# Reviewing an Antibody Fv Against the Amidase AmpD

The target is AmpD from Aeromonadales, a 1,6-anhydro-N-acetylmuramyl-L-alanine amidase that helps bacteria recycle cell-wall fragments. The binder is an antibody Fv, a heavy and a light variable domain. Residues are numbered sequentially along each chain.

Target sequence: MRIVAGWMEGVRQVPTPFFNARKKPFNISLIVIHGISLPPGIFGGHYIDDLFTGTLDKNADPYFAGIYKLEVSTHLFINRQGIITQYVSFLDRAWHAGRSAYNGEVECNDFSVGIELEGTDFEAYTDKQYQSLNAAVKALRRTYPQIQNRIAGHSDIAPGRKTDPGPFFDFSKLSPDF

Starting design: VH: EVQLQQSGPVLVKPGASVKISCKASGYTFTSFRMHWVRQSNGKSLEWIGRIEPLIGHTSYKHNFKDKASLTVDKSSSTAYMELHSLTSEDSAVYYCARYFLDYWGQGTTLTVSS VL: QAVVTQESALTTSPGETVTLTCRSSTGAITESKGVNWVQEKPDHLFTGLIAGNKKRLPGVPARFSGSLIGDKAALTITGAQTEDEAIYFCALIEGQKFVFGGGTKLTVL

Predicted structure:
Amino acid sequence: MRIVAGWMEGVRQVPTPFFNARKKPFNISLIVIHGISLPPGIFGGHYIDDLFTGTLDKNADPYFAGIYKLEVSTHLFINRQGIITQYVSFLDRAWHAGRSAYNGEVECNDFSVGIELEGTDFEAYTDKQYQSLNAAVKALRRTYPQIQNRIAGHSDIAPGRKTDPGPFFDFSKLSPDF
Amino acid sequence: EVQLQQSGPVLVKPGASVKISCKASGYTFTSFRMHWVRQSNGKSLEWIGRIEPLIGHTSYKHNFKDKASLTVDKSSSTAYMELHSLTSEDSAVYYCARYFLDYWGQGTTLTVSS
Amino acid sequence: QAVVTQESALTTSPGETVTLTCRSSTGAITESKGVNWVQEKPDHLFTGLIAGNKKRLPGVPARFSGSLIGDKAALTITGAQTEDEAIYFCALIEGQKFVFGGGTKLTVL
């Protein structure tokens, strides 16, 4: 996979207004893995796009009334079938990490790429998701070599606040060619 | 530091109800499921049910559906379990435990005696 | 409902490697159908060790590891210590529920 001007070629692209400039756009040095399903525990549909583009219908599910106003985004989303969607240029700051730290570096949105996997904390991610994730991580590490092996879960950078991607996400399934 | 502080031991007569509390601190209460577990005969563990603190959704082991009621108070970061129609068979130590059972309360001893 | 089976007791010595196992009556324990491991020390002190078969929880010593061996889940203590004397419970994850095994009493002589 090629990355051109911060966009991954050959993937579904759904640009969002929910981003801003990175303070240091050449300092992309972390990948943060997330998990998401909307409504919780339900896969498929268009609600993930709707959340990340600010078009979520508060009336489509009772859960959405509490979240439809959130201004959040991610760089990549990988559904259960391994289909990748990109919402934000990797050169721009997505709004995925919230209050966070990685090895003492705070505000992980400033220097990280967010990748959302469709799933829950309570079940394994699919083989197709790991295949797509590995391909994306390989492309990101080649294009932004400061990433190296700096790959963390949202729960690792926001302990006690966030739980995703959950204990069934297996970091050992990421390629050993770091 | 994550802490789960439970209410003290309870002695009641058969037929009574009791409400056990579990006050959470050191984390975002609404982000983590709360489970309730009992320990009978000082050894056997049995899962009772769980609650999602953000929205109040519950799930119970089928034999506890009419025995236990789980609630939360988000403003005080406190989970509650009410046990109904108590019998001597309900005498046990009851625990709250978070998420994937990573942190546990100290336990609440319930004694139901005639 | 599943019946979760563990060894009732095991004995080891300091420095030895010991493996505790967990089996479900409803089929193999797999990456998608997993367990948690919990330690009970004296005076009802419960602590989580492993989530989702393999994930070591924060603050848990590196000598504890979780794995799958055949159709069972396993908890391995590599270089057991005297403070590891405890009861170890396996909790099978069934959707929104947990099913506990009977617990393994580990003695460290």
């Amino acid at each position: 996979m090629r990355i051109v001007a911060g966009w991954m070629e050959g993937v579904r692209q759904v640009p969002t207004p929910f981003f801003n400039a990175r303070k240091k756009p050449f300092n992309i040095s972390l990948i943060v893995i997330h998990g998401i399903s909307l409504p919780p525990g339900i896969f498929g549909g268009h609600y993930i796009d709707d959340l990340f583009t600010g078009t979520l219908d508060k009336n489509a599910d009772p859960y959405f009334a509490g979240i439809y106003k959130l201004e959040v985004s991610t760089h990549l989303f990988i559904n259960r079938q391994g289909i990748i969607t990109q919402y934000v240029s990797f050169l721009d700051r997505a709004w995925h990490a919230g209050r966070s730290a990685y090895n003492g570096e705070v505000e992980c949105n400033d220097f990280s790429v967010g990748i959302e996997l469709e799933g829950t904390d309570f079940e394994a991610y699919t083989d197709k998701q790991y295949q797509s994730l590995n391909a994306a991580v390989k492309a990101l590490r080649r294009t932004y070599p400061q990433i190296q092996n700096r790959i963390a879960g949202h729960s690792d950078i926001a302990p006690g606040r966030k739980t995703d991607p959950g204990p069934f996400f297996d970091f050992s399934k990421l390629s050993p060619d770091f | 530091e994550v802490q789960l502080q439970q209410s003290g031991p309870v002695l009641v007569k058969p037929g009574a109800s009791v409400k056990i509390s579990c006050k959470a601190s050191g984390y975002t209460f609404t982000s983590f499921r709360m489970h309730w577990v009992r320990q009978s005969n000082g050894k056997s563990l049995e899962w009772i049910g769980r609650i999602e603190p953000l929205i109040g959704h519950t799930s119970y082991k089928h034999n506890f559906k009419d025995k236990a009621s789980l609630t939360v108070d988000k403003s005080s970061s406190t989970a509650y379990m009410e046990l109904h129609s108590l019998t001597s068979e309900d005498s046990a130590v009851y625990y709250c435990a978070r998420y994937f059972l990573d942190y546990w309360g100290q336990g609440t001893t319930l004694t139901v005696s005639s | 409902q599943a019946v979760v089976t563990q060894e009732s007791a095991l004995t080891t010595s300091p420095g030895e490697t010991v493996t505790l196992t967990c089996r479900s009556s409803t089929g193999a324990i797999t990456e998608s159908k997993g367990v948690n491991w919990v330690q009970e020390k004296p005076d009802h002190l419960f602590t989580g060790l492993i989530a989702g078969n393999k994930k070591r929880l924060p603050g848990v010593p590196a000598r504890f590891s979780g794995s799958l061996i055949g159709d069972k889940a396993a908890l391995t203590i590599t270089g057991a210590q005297t403070e590891d004397e405890a009861i170890y419970f396996c909790a099978l994850i069934e959707g929104q529920k947990f099913v506990f095994g009977g617990g393994t009493k580990l003695t460290v002589l």

The starting design sat mainly on target loops. Heavy CDR-H1 lay along G160, R161 and T163, while heavy Y99 and F100 in CDR-H3 reached D121, F122, T163, P167 and F168. The light chain covered P167 and F168 and placed E31 near D170 and K173.

Structures and outcomes here were all computed, not measured, so every binding effect is a prediction.

## Round 1: heavy S31L and R33I, light S32G and G52F

Four mutations came together: heavy S to L at position 31 and R to I at 33, light S to G at 32 and G to F at 52. Heavy S31 hydrogen-bonded to the backbone of target R161, and heavy R33 packed against F122. Light S32 and G52 made only marginal contact, with A124 and with P167 and F168.

Predicted affinity fell sharply, and the starting design remained the best design so far. The variant's interface was not modelled reliably, so its contacts cannot be read. Leucine cannot make S31's side-chain hydrogen bond, a possible factor, but the four effects are inseparable.

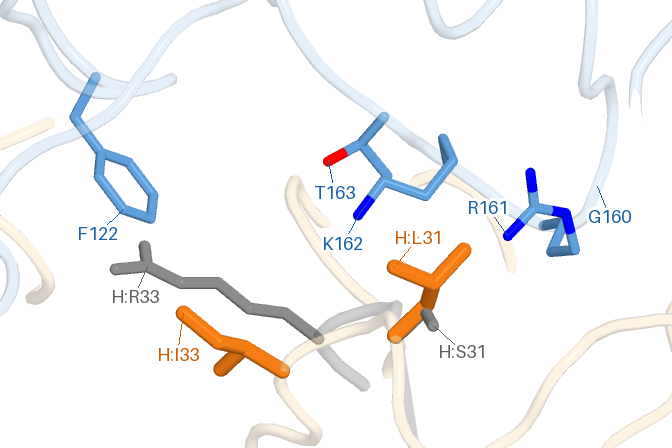
Heavy S31L and R33I near target F122, G160, R161, K162 and T163, with the old side chains gray, the new ones orange and the target blue. Throughout, dashed lines are the polar contacts of just the one model drawn; the description keeps to bonds found in a majority of the models.

## Round 2: light A51V

Light A to V at position 51 changed a framework residue that packed on target P167.

Predicted binding was essentially unchanged, so the mutation was not carried forward. V51 still packed on P167, probably because both side chains are small and nonpolar. Heavy Y99 lost its hydrogen bond to the T163 backbone in this model, with no visible cost.

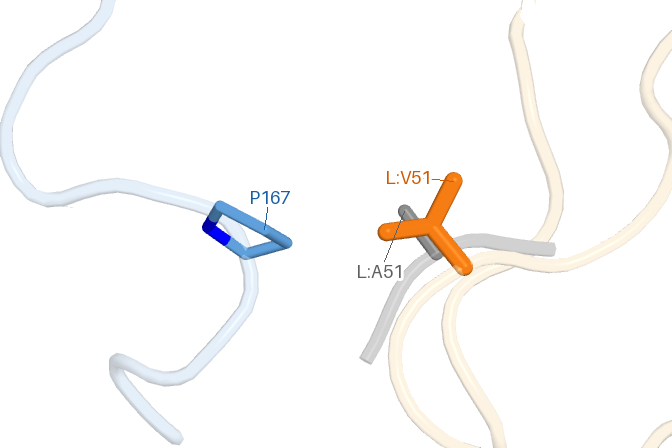
Light A51V beside target P167.

## Round 3: heavy F32Y, Y99K and F100R, light G52A

Three heavy mutations, F to Y at position 32, Y to K at 99 and F to R at 100, joined light G to A at 52. F32 packed on target G160 and T163. Y99 hydrogen-bonded to D121 and to the T163 backbone, and packed on both residues. F100 packed on D121, F122, P167 and F168, while light G52 only grazed P167 and F168.

The set was predicted to diminish binding severely, and the best design so far stood. No dependable interface emerged. Replacing two CDR-H3 aromatics with charged chains probably hurt packing, though the blame cannot be divided.

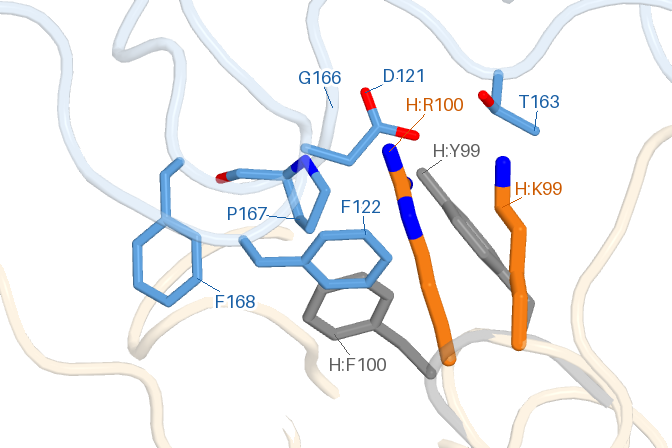
Heavy Y99K and F100R, laid onto the earlier design's pose, near target D121, F122, T163, G166, P167 and F168.

## Round 4: heavy Y27S, F32D, R33I and F100H

All four mutations were in the heavy chain: Y to S at position 27, F to D at 32, R to I at 33 and F to H at 100. Y27 packed on target G160, F32 on G160 and T163, R33 on F122, and F100 on the D121, F122, P167 and F168 surface.

Again there was a large predicted loss of affinity, and nothing was kept. The model could not place the interface with confidence. The set removed several aromatic or hydrophobic contacts at once, a likely but unisolated cause.

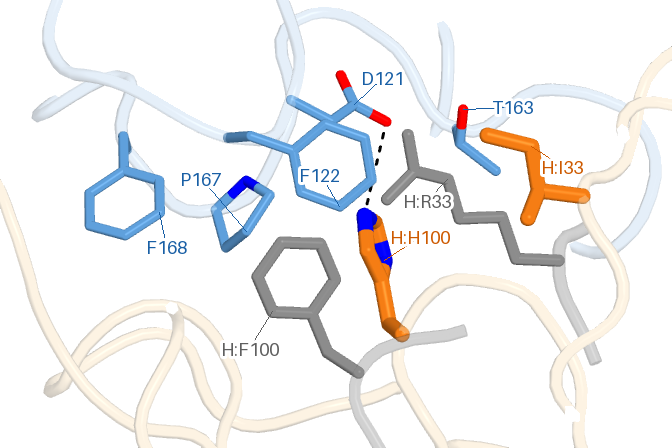
Heavy F100H and R33I near target D121, F122, T163, P167 and F168.

## Round 5: heavy Y99F

Heavy Y to F at position 99 tested one hydroxyl group. Y99 used its side chain to hydrogen-bond to target D121 and to the T163 backbone, while packing on D121 and T163.

Predicted binding was reduced, and Y99 stayed in the best design so far. F99 still packed on D121 and T163, and added F122, but both hydrogen bonds were gone. The likely reason is that phenylalanine has no polar group to replace them.

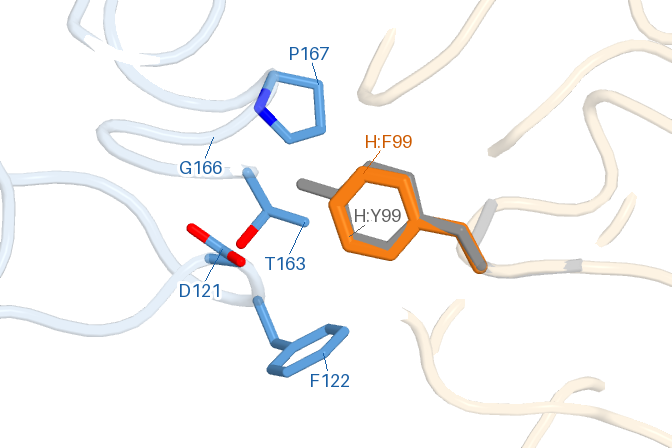
Heavy Y99F near target D121, F122, T163, G166 and P167.

## Round 6: heavy I55M

Heavy I to M at position 55 altered a CDR-H2 residue that had no steady contact with the target.

The mutation was predicted to boost binding, and this variant became the best design so far. M55 now packed on target Y63. Methionine's longer, flexible, nonpolar chain probably let it reach that ring.

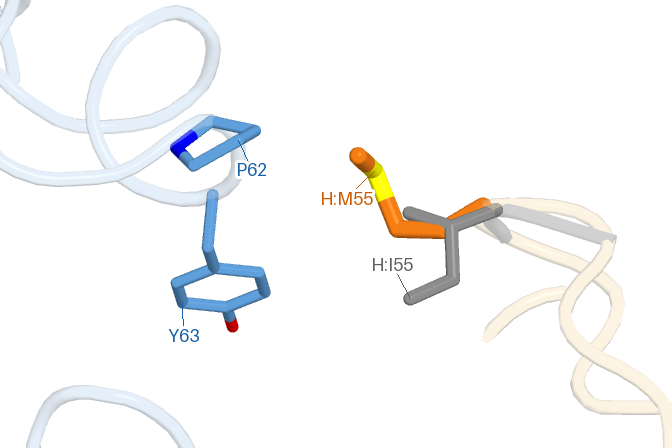
Heavy I55M near target P62 and Y63.

## Round 7: heavy F32L, M55L and Y99D, light S32P

Three heavy mutations, F to L at position 32, M to L at 55 and Y to D at 99, came with light S to P at 32. F32 packed on target G160 and T163, M55 on Y63, and Y99 held D121 and T163. Light S32 just touched A124.

Predicted affinity dropped heavily, so M55 and the other original residues were retained. L32 kept T163 but lost G160, and L55 still packed on Y63. D99 sat near D121, where two negative charges should repel. Light P32 gained a backbone-to-backbone hydrogen bond with A124, and heavy R33 a salt bridge with D121, but heavy F100 lost F122 and F168. No single mutation can be blamed.

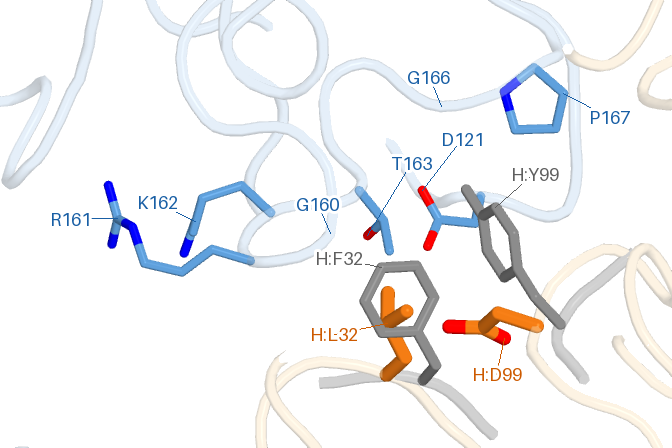
Heavy Y99D and F32L near target D121, G160, R161, K162, T163, G166 and P167.

## Round 8: heavy R33H and Y99Q

Heavy R to H at position 33 was paired with Y to Q at 99. R33 packed on target F122; Y99 had its hydrogen bonds to D121 and the T163 backbone, plus packing on both residues.

Predicted binding was improved, and the pair entered the best design so far. H33 still packed on F122. Q99 kept the D121 hydrogen bond, as its polar amide plausibly allows, and packed on F122, but lost its T163 contacts. F100 shifted from F122 and F168 toward T163, and light Q96 picked up F122. These trades do not fully explain the gain, which belongs to the pair.

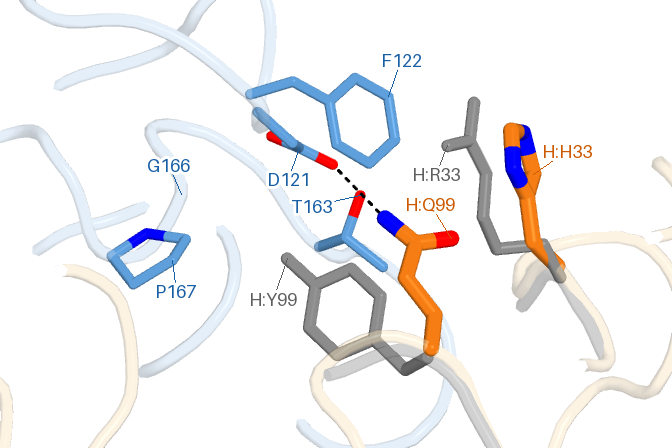
Heavy Y99Q and R33H near target D121, F122, T163, G166 and P167.

## Round 9: heavy T28I

Heavy T to I at position 28 changed a CDR-H1 residue that met target G160 twice, through a backbone-to-backbone hydrogen bond and a side-chain hydrogen bond to G160's backbone.

No real change in predicted affinity followed, and T28 stayed. I28 kept the backbone-to-backbone bond, lost the side-chain one and packed on R161. The new packing may have offset the lost bond.

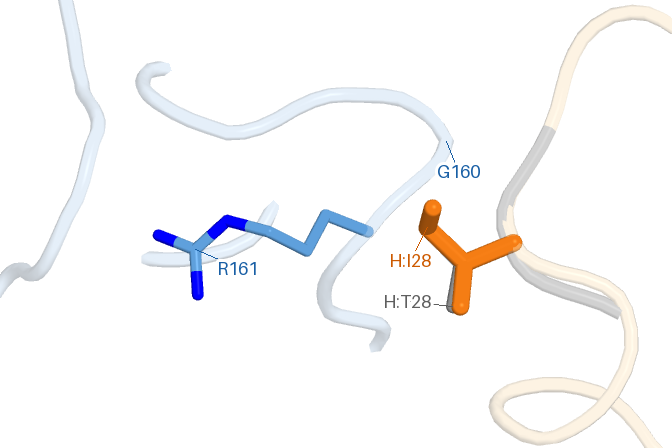
Heavy T28I near target G160 and R161.

## Round 10: heavy Q99Y, light E31K, I93R and G95L

Heavy Q to Y at position 99 restored the starting residue, alongside light E to K at 31, I to R at 93 and G to L at 95. Q99 hydrogen-bonded to target D121 and packed on F122. Light E31 formed a salt bridge with K173, I93 packed on F168, and G95 made slight contact with F122.

Predicted binding was much reduced, and the best design so far was left intact. Its interface could not be modelled confidently. K31 would put a positive charge where E31 had paired with K173, a plausible contributor among four.

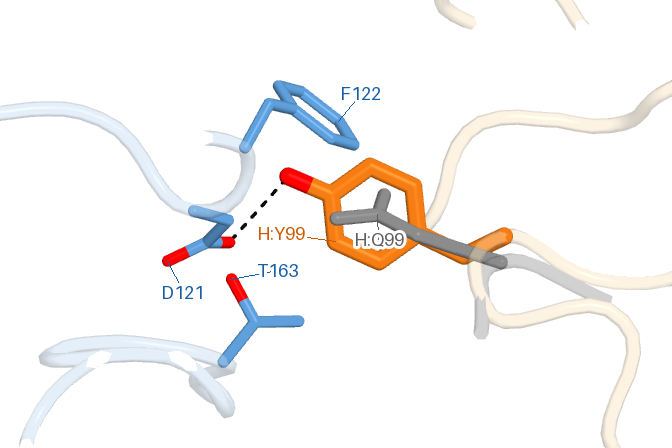
Heavy Q99Y near target D121, F122 and T163.

## Round 11: heavy Y27R and F32D

Heavy Y to R at position 27 and F to D at 32 both fell in CDR-H1. Y27 packed on target G160, and F32 on G160 and T163.

This pair was predicted to weaken binding greatly, and neither mutation was adopted. No reliable contacts could be read. Losing two aromatic rings for charged groups is a likely reason, but the pair does not show which mattered more.

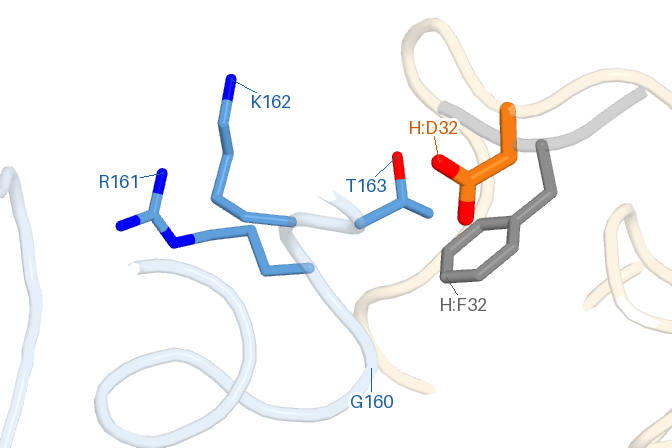
Heavy F32D near target G160, R161, K162 and T163.

## Round 12: heavy S31T and L54T, light I93V and G95Y

Heavy S to T at position 31 and L to T at 54 were combined with light I to V at 93 and G to Y at 95. S31 hydrogen-bonded to the backbone of target R161, L54 brushed Y63, I93 packed on F168, and G95 lightly met F122.

Predicted affinity rose, and all four mutations were carried forward in a new best design so far. T31 kept its hydrogen bond and also packed on R161. V93 held F168, Y95 packed on F122, and T54 had no steady contact. Added packing from T31 and Y95 probably helped, though their shares are unknown.

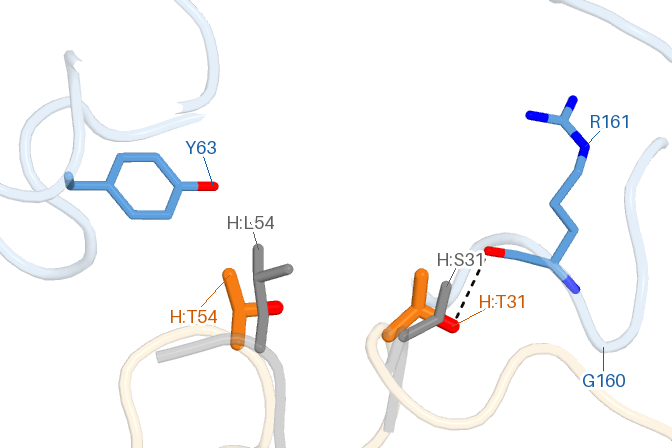
Heavy S31T and L54T near target Y63, G160 and R161.

## Round 13: light E31D

Light E to D at position 31 kept the negative charge but shortened the side chain. E31 formed a salt bridge with target K173 while lying close to like-charged D170.

Predicted binding was about the same, and E31 was retained. D31 lost the salt bridge, probably through its shorter reach, and remained near D170. That bridge therefore seems to add little, perhaps because of the nearby repulsion.

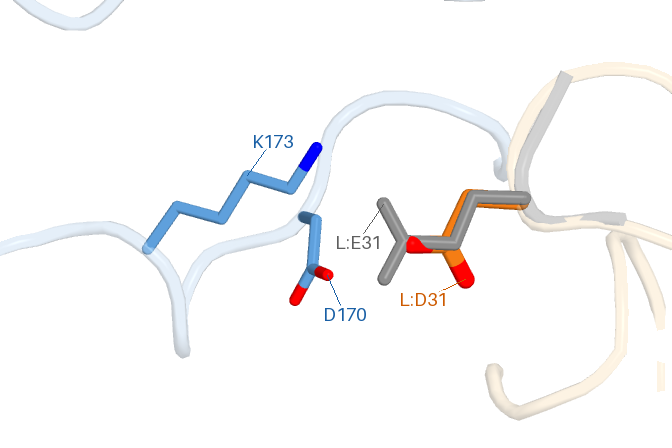
Light E31D near target D170 and K173.

## Round 14: heavy F32L

Heavy F to L at position 32 was tested alone. F32 packed on target G160 and T163.

Predicted affinity fell steeply, leaving the best design so far unchanged. The interface was no longer modelled with confidence. Leucine is nonpolar too, so the loss suggests that the aromatic ring itself matters here.

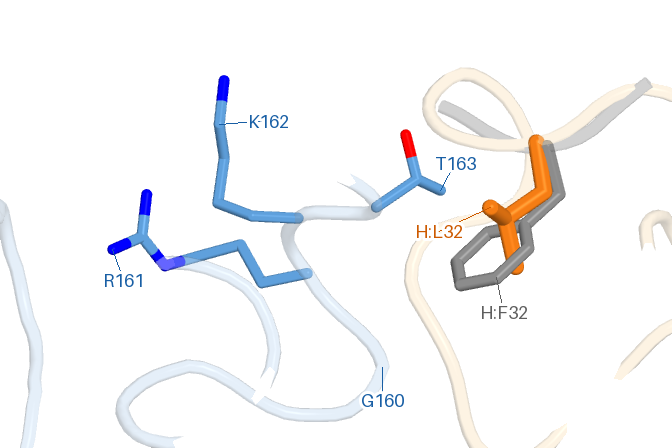
Heavy F32L, laid onto the earlier design's pose, near target G160, R161, K162 and T163.

## The final design

The best design overall was the one from Round 12, with predicted affinity far above the start and a confidently modelled interface.

Final design: VH: EVQLQQSGPVLVKPGASVKISCKASGYTFTTFHMHWVRQSNGKSLEWIGRIEPTMGHTSYKHNFKDKASLTVDKSSSTAYMELHSLTSEDSAVYYCARQFLDYWGQGTTLTVSS VL: QAVVTQESALTTSPGETVTLTCRSSTGAITESKGVNWVQEKPDHLFTGLIAGNKKRLPGVPARFSGSLIGDKAALTITGAQTEDEAIYFCALVEYQKFVFGGGTKLTVL

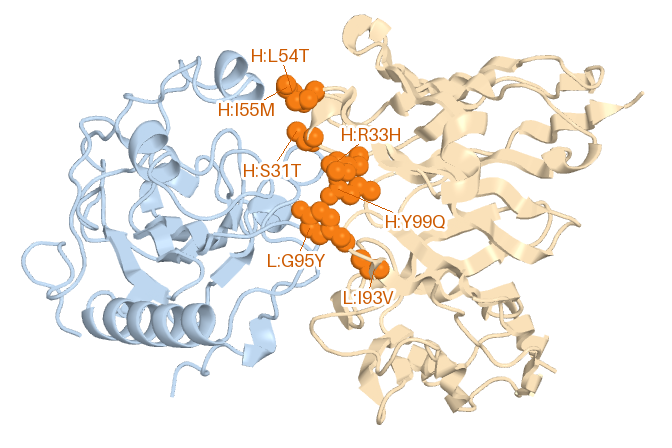
The whole final complex, with the target pale blue, the binder pale orange and the side chains that differ from the start as orange spheres.

## What this target wants from a binder

The predictions most clearly favor phenylalanine at heavy 32, against G160 and T163: leucine alone was very costly, and tyrosine or aspartate appeared only in failed sets. Heavy Y27 and F100 also look worth keeping as aromatics, though their replacements were never tested alone.

At heavy 99, favor a side chain that can hydrogen-bond to D121. Tyrosine did better than phenylalanine, and glutamine succeeded together with H33. Aspartate and lysine there appeared only in losing groups. Methionine at heavy 55 has the cleanest support for a gain, through Y63.

Threonine at heavy 31, valine at light 93 and tyrosine at light 95 are favored as part of one set, serving R161, F168 and F122. Heavy 28, light 51 and light 31 tolerated the close substitutes tried alone. Be wary of placing charge into the aromatic and nonpolar contacts, or negative charge beside D121; both appeared only in losing combinations.